What a DUF4177 Domain Wants from an Antibody: Worked Problems

The target, a DUF4177 domain-containing protein from Eubacteriales, has a single tryptophan, and it lies in the site studied here, on a loop just past a helix. Around it are lysines, acidic residues and a few greasy side chains. The binder is an antibody Fv with a heavy chain (HC) and a light chain (LC).

Every structure here is computed, and so is the direction of every binding change; no measurement has confirmed them.

Target: MTYKTIVIDQVKKAKKLAMEIENKANEMAKSDWELVTFSTVASGKAVLVFRTQNDAAAEPEKEETPATKENDGTEK

Starting binder: VH: QVQLQESGPGLVKPSETLSLTCAVSGYSVSSFYGLGWIRQPPGKGLEWIGSIFHRGRTNYNPSLKSRVTISVDTSKNQFSLKLSSVTAADTAVYYCAGESFEPSSFDNWGQGTLVTVSS VL: QSVLTQPPSVSAAPGQKVTISCSGSSSNIGSSFVSWYQQLPGTAPKLLIYDSNKRPSGIPDRFSGSKSGTSATLGITGLQTGDEADYYCGTRDSRGIWVFGGGTKLEIK

Predicted starting complex, target first:
Amino acid sequence: MTYKTIVIDQVKKAKKLAMEIENKANEMAKSDWELVTFSTVASGKAVLVFRTQNDAAAEPEKEETPATKENDGTEK
Amino acid sequence: QVQLQESGPGLVKPSETLSLTCAVSGYSVSSFYGLGWIRQPPGKGLEWIGSIFHRGRTNYNPSLKSRVTISVDTSKNQFSLKLSSVTAADTAVYYCAGESFEPSSFDNWGQGTLVTVSS
Amino acid sequence: QSVLTQPPSVSAAPGQKVTISCSGSSSNIGSSFVSWYQQLPGTAPKLLIYDSNKRPSGIPDRFSGSKSGTSATLGITGLQTGDEADYYCGTRDSRGIWVFGGGTKLEIK
């Protein structure tokens, strides 16, 4: 289990900050990095925490499917 | 100073396999968000070939996927490209490039190496 | 035949401003960040803009980027002869596949 953090900075409006969080989370998901949490630390700043997992327990995903791979979150 | 440097044969015969290595210095291959190969035919634009990510997962350009293998050798701090069954259409300058987590875009590039496919 | 569409060339005089457009679709620009790359003659591409509108360290603020809908724009003000280069837009689409524009040649009068 590996974690990385990203800082979003200089975003004043809450709706714009929410959109940047969503956009960054969706971008990171393309490489199997899951957003775990975020926190705002000052006006216009947020710290996003991402993790990635290789599923020796939660499996290889490239083929198909096996039914019971749905572990969640911290999951994994 | 992070540096990427391509190496490999500059001339490859049709139907053979093009094989390139990117040596990385000043930063661990394991610390990049992604490691990619991009090519540019002479006088033309950029074409992404593929990338390799944390723990070895790969994404390849669908138009090339059946012929492409990208791999990482962490002990040598290198990553490589193999492109099989080449034709003259594969003649290009080949770049290796890295994506750091910020910006999650190709922020580090090698200088490029020309590979010519010719009989 | 590039997935993202850019004008083949733009030109302007030193000191002027240009914009370079990049048009895509909902599955690429519409759902993803856009990056811009500068390629000076005979050199490798260099990251100029990332996350659609942010500059890496060392890129002057006369370079700017924006994105709206399925299109992105690179803006360059205070043009200098050293800005003569090819400019590419790129994005990672919804499948995680990188796609690039065909490039725009900026000619300085």
């Amino acid at each position: 289990m590996t974690y990385k953090t990203i800082v979003i900075d200089q975003v004043k409006k809450a709706k714009k900050l929410a959109m940047e969080i969503e956009n960054k989370a969706n971008e990171m998901a393309k490489s199997d990095w899951e957003l775990v949490t975020f926190s705002t630390v000052a006006s216009g700043k947020a710290v996003l925490v991402f993790r990635t997992q290789n599923d020796a327990a939660a499996e290889p995903e490239k083929e198909e499917t096996p039914a019971t791979k749905e572990n969640d979150g911290t999951e994994k | 100073q992070v540096q990427l440097q391509e190496s490999g044969p500059g001339l490859v015969k049709p139907s053979e396999t093009l094989s390139l290595t990117c040596a990385v210095s000043g930063y661990s291959v394991s610390s990049f968000y992604g490691l990619g190969w991009i090519r540019q035919p002479p006088g033309k634009g950029l074409e992404w070939i593929g990338s390799i990510f944390h723990r070895g997962r790969t994404n390849y350009n669908p138009s090339l996927k059946s012929r492409v293998t990208i791999s990482v050798d962490t002990s040598k701090n290198q990553f490589s490209l193999k492109l099989s069954s080449v034709t003259a259409a594969d003649t290009a300058v080949y770049y290796c490039a890295g994506e750091s987590f910020e910006p999650s875009s190709f922020d580090n590039w090698g200088q490029g190496t020309l590979v010519t496919v010719s009989s | 035949q590039s997935v993202l569409t850019q004008p083949p060339s733009v030109s302007a005089a030193p000191g002027q401003k240009v914009t370079i457009s990049c048009s895509g679709s909902s599955s690429n620009i519409g759902s993803s960040f856009v990056s811009w790359y500068q390629q000076l003659p005979g050199t490798a591409p260099k990251l100029l803009i990332y996350d659609s509108n942010k500059r890496p360290s060392g890129i002057p603020d006369r370079f700017s980027g924006s994105k709206s809908g399925t299109s992105a724009t690179l803006g360059i003000t205070g043009l200098q002869t050293g800005d003569e280069a090819d400019y590419y837009c790129g994005t990672r689409d919804s499948r995680g596949i990188w796609v690039f524009g065909g490039g725009t040649k900026l000619e300085i009068k």

Numbering is sequential along each chain. The tryptophan is Trp33 of the target. In the starting model, HC Tyr33, His54 and Phe101 pack against it. Nearby, HC Arg57 pairs with target Asp32, LC Asp51 with Lys24, LC Lys54 with Glu20 and LC Arg92 with Glu27. Each design below is compared with the reference, the best design so far.

1. Problem: Can the variant with HC F53L, HC R55K and LC S94R out-bind the reference, here the starting binder? Solution: No, it is predicted to fall short. In the reference, HC Phe53 (CDR-H2) packs on target Ser31, HC Arg55 (CDR-H2) packs on Asn54, and LC Ser94 (CDR-L3) only grazes Lys30. The variant's model is too uncertain to show what replaces these contacts. One plausible cost is charge: S94R sets a positive side chain near a target lysine. The three mutations are not separated, and the reference stands.

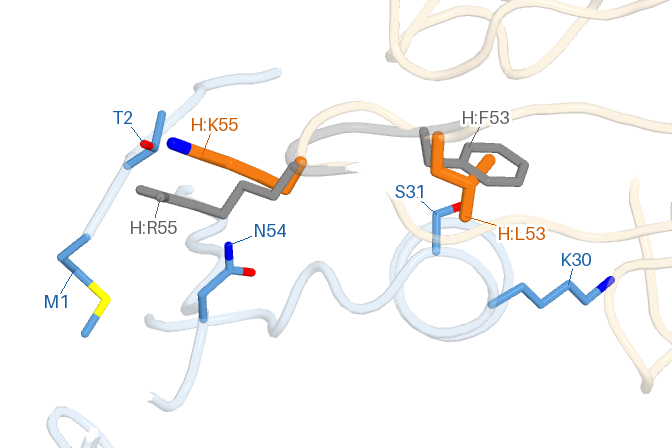
Old side chains in gray, new ones in orange and target residues in blue: HC R55K and F53L near target Ser31 and Asn54. Dashes in these pictures mark polar contacts in a single prediction; the text counts only contacts that most of the models share.

2. Problem: Tag the variant with HC R55S and LC D93L as better, worse or tie. Solution: Worse, by prediction. HC Arg55 packs on target Asn54, and LC Asp93 (CDR-L3) makes a backbone H-bond to Lys30. The new contacts cannot be read with confidence. Leucine removes a negative charge close to Lys30, which may hurt, but this pair alone cannot say which mutation matters. The reference is unchanged.

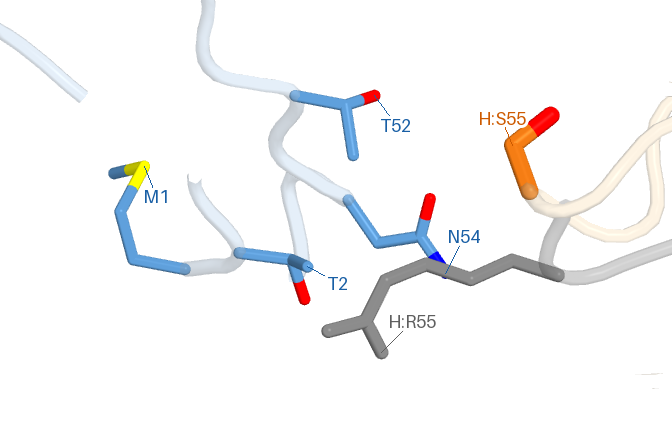
HC R55S, with target Thr2, Thr52 and Asn54 drawn.

3. Problem: True or false: relative to the reference, HC R55S with LC F33L would favor binding to the target. Solution: True, and the predicted gain is large. HC Ser55 trades the packing on Asn54 for an H-bond and packing with target Asp32, a fitting partner for a small polar side chain. LC Leu33 (CDR-L1) keeps Phe33's packing on Glu27 but gives up Asn23 and Lys24. Elsewhere, HC His54 gains H-bonds to Thr2 and Asn54, while LC Arg92 loses its salt bridge with Glu27. The credit is shared, and both mutations enter the reference. Since R55S is also in design 2, its presence alone does not doom a variant.

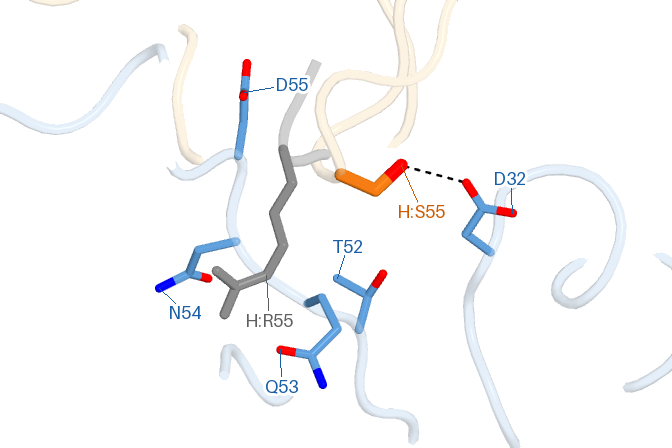
HC R55S, with target Asp32, Asn54 and Asp55 among the residues drawn.

4. Problem: Can LC S32D with LC D51Y be regarded as beneficial for engagement of the target? Solution: No, the pair is predicted to be strongly detrimental. In the reference, LC Ser32 (CDR-L1) H-bonds to target Lys30, and LC Asp51 (CDR-L2) forms a salt bridge with Lys24. The variant's own contacts remain unclear. Tyrosine carries no negative charge to pair with Lys24, a likely part of the loss, though S32D may contribute. The reference stays.

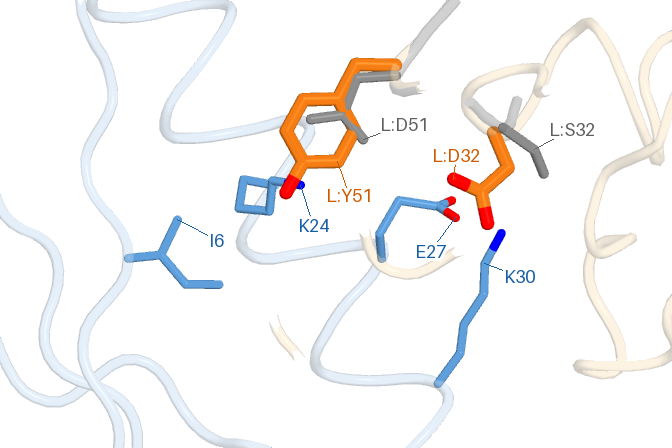
LC S32D and D51Y, with target Lys24, Glu27 and Lys30 drawn.

5. Problem: Verdict on HC S31G, HC H54L and LC L33F? Solution: Detrimental, with a large predicted loss. HC His54 (CDR-H2) H-bonds to target Thr2 and Asn54 and packs on Thr2, Trp33 and Thr52; Leu54 merely brushes Trp33, Thr52 and Asn54. Leucine's side chain cannot H-bond, which probably matters here. HC Gly31 (CDR-H1) loses Ser31's backbone H-bond to Lys4. LC Phe33 regains packing on Asn23 and Lys24, without rescuing the design. The whole pose shifts, so blame cannot be divided. Nothing is carried forward.

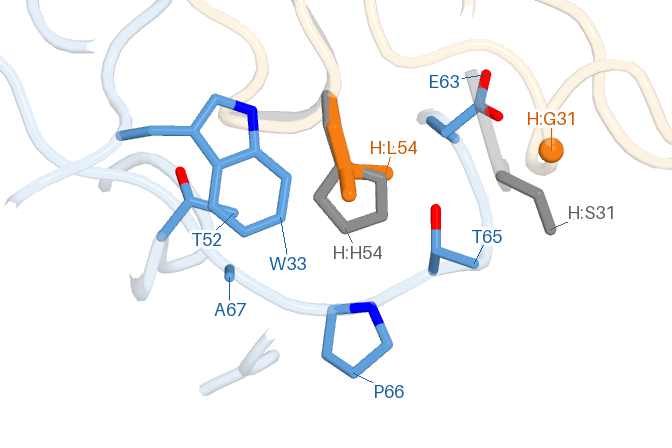
HC H54L and S31G, with target Trp33 and Thr52 among the residues drawn.

6. Problem: Can the variant with HC F53E and LC R92A out-bind the reference? Solution: No, it is expected to fall far short. HC Phe53 packs on target Ser31; LC Arg92 (CDR-L3) packs on Lys30 and makes a backbone H-bond to it. No trustworthy contacts emerge for the replacements. Alanine is much smaller than arginine, so lost packing on Lys30 is a reasonable suspect, but F53E is not excluded. The reference holds.

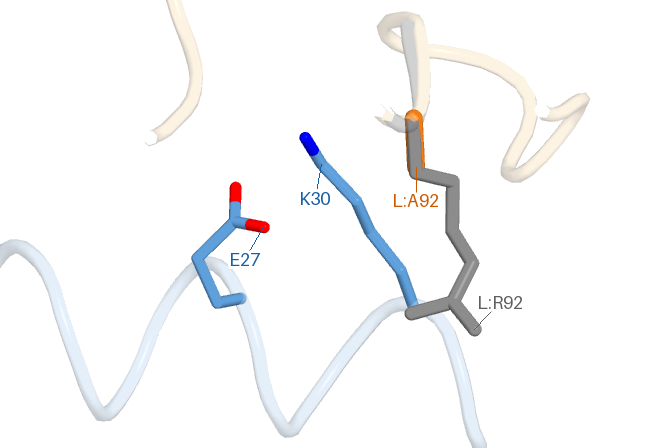
LC R92A, with target Glu27 and Lys30 drawn.

7. Problem: Tag the variant with HC Y33I, HC F101I and LC S52N as better, worse or tie. Solution: Better, by prediction. HC Ile33 (CDR-H1) keeps Tyr33's packing on target Lys4 and Trp33 but drops Met28. HC Ile101 (CDR-H3) packs on Lys4, Ile6 and Met28, where Phe101 has no lasting contact; a greasy side chain suits Ile6 and Met28. LC residue 52 (CDR-L2) has no steady contact before or after. HC Ser104 also gains an H-bond to Lys24, while HC Pro103 leaves Ile6 and Met28. All three mutations join the reference, their shares unresolved.

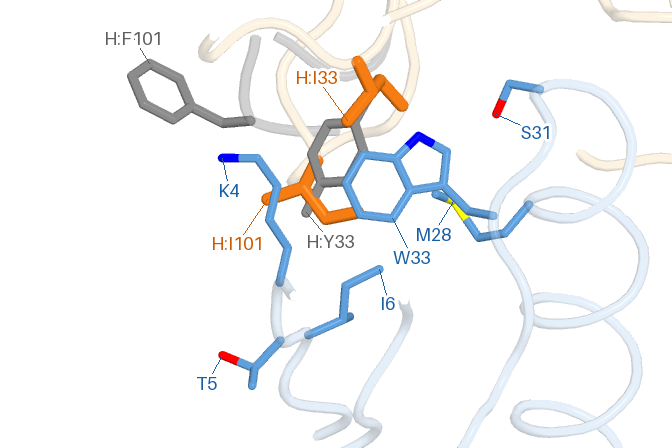
HC Y33I and F101I, with target Lys4, Ile6, Met28 and Trp33 among the residues drawn.

8. Problem: True or false: relative to the reference, HC S100T with HC E102G would favor binding to the target. Solution: True, the prediction says. The direct contacts explain little: in CDR-H3, Thr100 only brushes target Ile6, and Gly102 grazes Ile6 and Lys24 where Glu102 grazed Ile6 alone. Removing a charge beside greasy Ile6 may help. The pose also shifts: HC Ile33 gains packing on Met28 and a backbone H-bond to Trp33, and HC Pro103 packs on Lys24, while HC Ile101 leaves Lys4 and Ile6. Both mutations are kept.

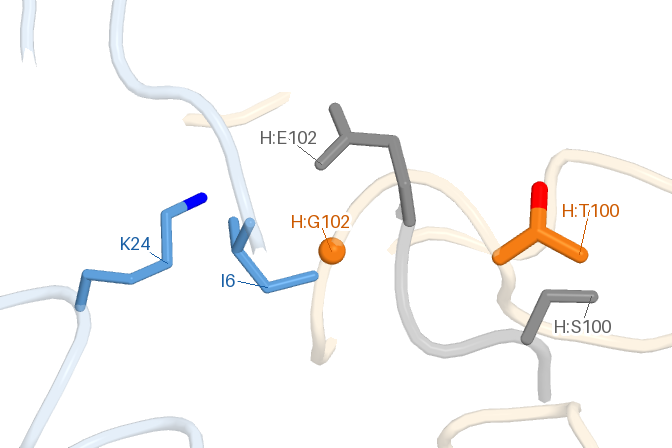
HC E102G and S100T, with target Ile6 and Lys24 drawn.

9. Problem: Can HC R57W with LC S94Q be regarded as beneficial for engagement of the target? Solution: No, it is predicted to be severely detrimental. HC Arg57 (CDR-H2) forms a salt bridge with target Asp32 and H-bonds to the backbone of Lys30. LC Ser94 has no steady contact to lose. The variant's contacts are not reliably modelled, but tryptophan has no positive charge to offer Asp32, the likeliest reason for the drop. The reference remains.

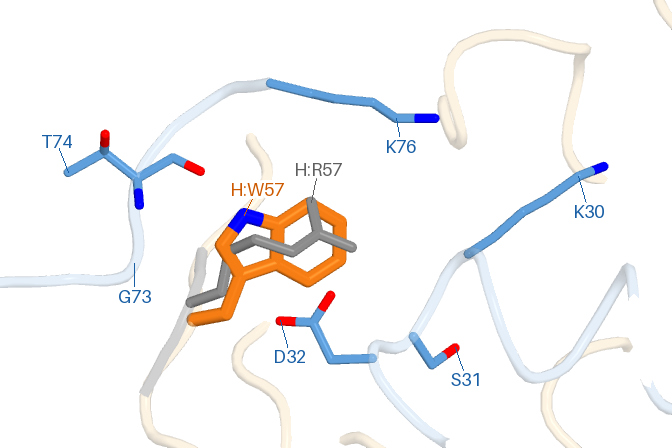
HC R57W, with target Lys30, Ser31 and Asp32 among the residues drawn.

10. Problem: Verdict on HC S31Y, LC Y50F and LC S94F? Solution: Neutral, by prediction. HC Tyr31 keeps the backbone H-bond to target Lys4, and a bond made by the backbone can plausibly survive a new side chain. LC Phe50 (framework) loses Tyr50's faint touch on Asp9 and Gln10, and LC Phe94 gains a faint one on Lys30. With no gain, the reference is kept as it was.

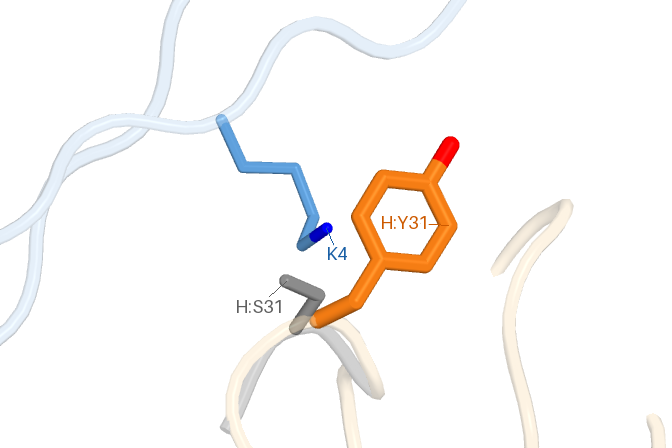
HC S31Y beside target Lys4.

11. Problem: Can the variant with HC I33K and LC L33F out-bind the reference? Solution: No, it is predicted to trail by a wide margin. HC Lys33 still packs on target Lys4 and Met28 and adds Trp33, but loses Ile6 and the backbone H-bond to Trp33. Two positive charges close together, Lys33 and target Lys4, probably repel. LC Phe33 again adds packing on Asn23 and Lys24. As the pose shifts, LC Ser32 loses its H-bond to Lys30. The mutations are not separated, and neither is adopted.

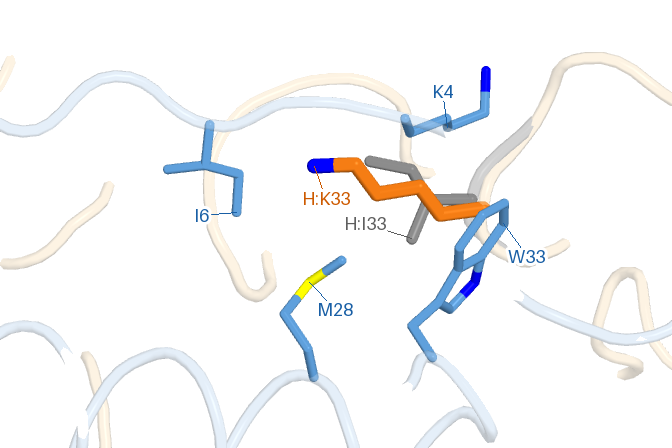
HC I33K, with target Lys4, Ile6, Met28 and Trp33 drawn.

12. Problem: Tag the variant with LC Y50I and LC K54L as better, worse or tie. Solution: Worse, and by a large predicted margin. LC Lys54 (CDR-L2) has a salt bridge with target Glu20, H-bonds to the backbone of Asp9 and Gln10, and packing on Gln10. Leu54 retains only a light touch on Gln10; being uncharged, it cannot pair with Glu20. LC Ile50 gives up a minor contact, so K54L is the likelier culprit, though not proven. The reference stands.

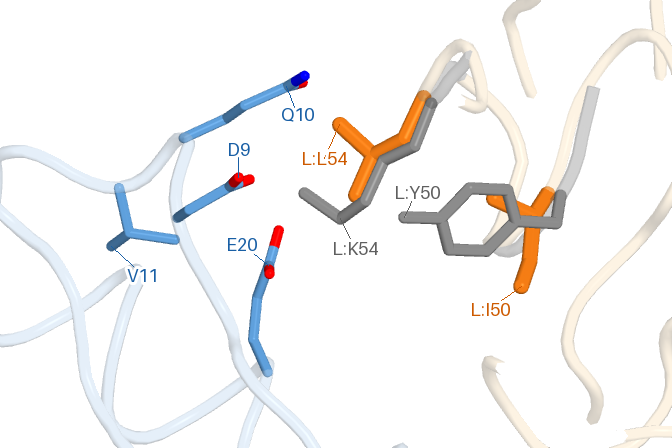
LC K54L and Y50I, with target Asp9, Gln10 and Glu20 among the residues drawn.

13. Problem: True or false: relative to the reference, HC S55I with LC R55K would favor binding to the target. Solution: False; it is predicted to disfavor binding. HC Ile55 loses Ser55's H-bond and packing with target Asp32 and just grazes Ala56, as expected when a greasy side chain replaces a polar one. LC Lys55 (CDR-L2) preserves Arg55's backbone H-bond to Gln10, so it looks less suspect. HC His54 also loses its H-bond to Asn54. The reference does not change.

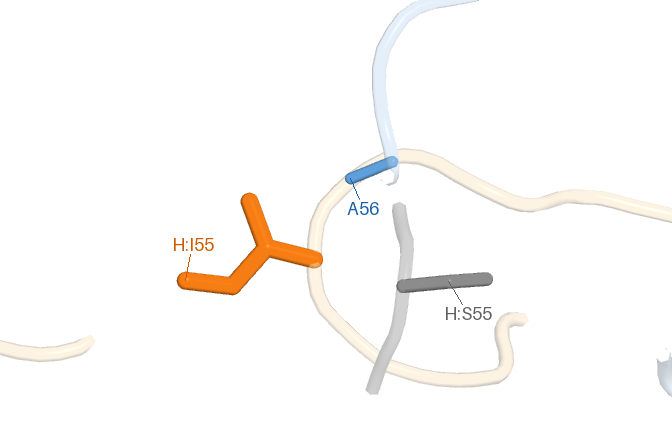
HC S55I near target Ala56.

14. Problem: Can HC T58V with LC R92M be regarded as beneficial for engagement of the target? Solution: No, it is predicted to be inconsequential. HC Thr58 (CDR-H2) has only a slight contact with target Glu75, which Val58 lacks. LC Met92 loses Arg92's H-bonds to Ser31 and the backbone of Glu27, yet still packs on Lys30 and makes a backbone H-bond to it. Methionine is long enough to keep that packing, which may explain the tie. The reference is retained.

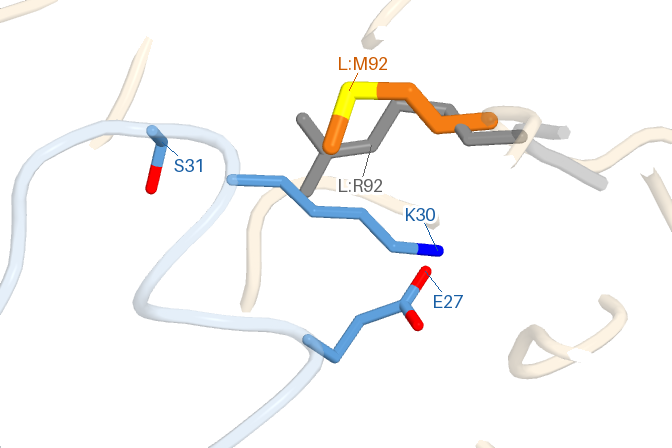
LC R92M, with target Glu27, Lys30 and Ser31 drawn.

15. Problem: Verdict on HC S104I with LC K54D? Solution: Detrimental, with a large predicted loss. LC Asp54 keeps none of Lys54's contacts with target Asp9, Gln10 and Glu20, and its negative charge is poorly suited to so acidic a spot. HC Ile104 (CDR-H3) still packs on Glu27 but loses Ser104's H-bond. The pose shifts, and new contacts, including a salt bridge from LC Arg92 to Glu27, do not compensate. The two effects stay entangled, and the reference is unchanged.

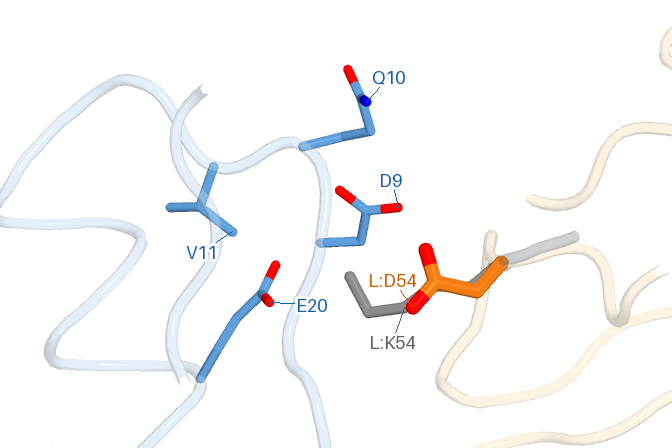
LC K54D, with target Asp9, Gln10 and Glu20 among the residues drawn.

The best design overall is therefore the one reached in design 8. It carries HC Y33I, R55S, S100T, F101I and E102G with LC F33L and S52N, and is predicted to bind far better than the starting binder.

Final binder: VH: QVQLQESGPGLVKPSETLSLTCAVSGYSVSSFIGLGWIRQPPGKGLEWIGSIFHSGRTNYNPSLKSRVTISVDTSKNQFSLKLSSVTAADTAVYYCAGETIGPSSFDNWGQGTLVTVSS VL: QSVLTQPPSVSAAPGQKVTISCSGSSSNIGSSLVSWYQQLPGTAPKLLIYDNNKRPSGIPDRFSGSKSGTSATLGITGLQTGDEADYYCGTRDSRGIWVFGGGTKLEIK

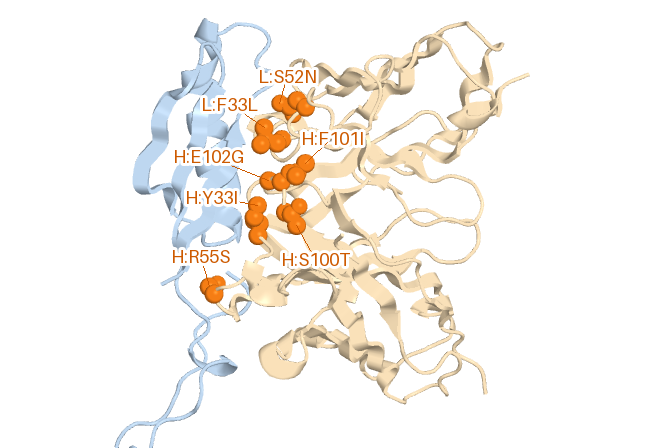
The whole final complex, target in pale blue and binder in pale orange, with side chains that differ from the start as orange spheres.

What does this target want from a binder? The predictions favor matching its charges. HC 57 should stay arginine for Asp32, LC 51 acidic for Lys24, and LC 54 lysine for Glu20 and the Asp9-Gln10 loop; both replacements at LC 54 come with large losses. HC 55 does best with a small polar serine facing Asp32, not a greasy isoleucine. HC 54 appears to need histidine, which both H-bonds and packs beside Trp33.

Near Lys4, Ile6 and Met28, isoleucine at HC 33 and HC 101 is favored, and a lysine at HC 33 is best avoided. LC 92 seems to need length more than charge: methionine is tolerated, whereas alanine appears in a failing pair. HC 31 tolerates tyrosine while its backbone bond to Lys4 persists.

Some lessons stay tentative, because the mutations were never tested alone. Leucine at LC 33 looks preferable to phenylalanine, and HC Phe53, LC Ser32 and LC Asp93 look worth keeping.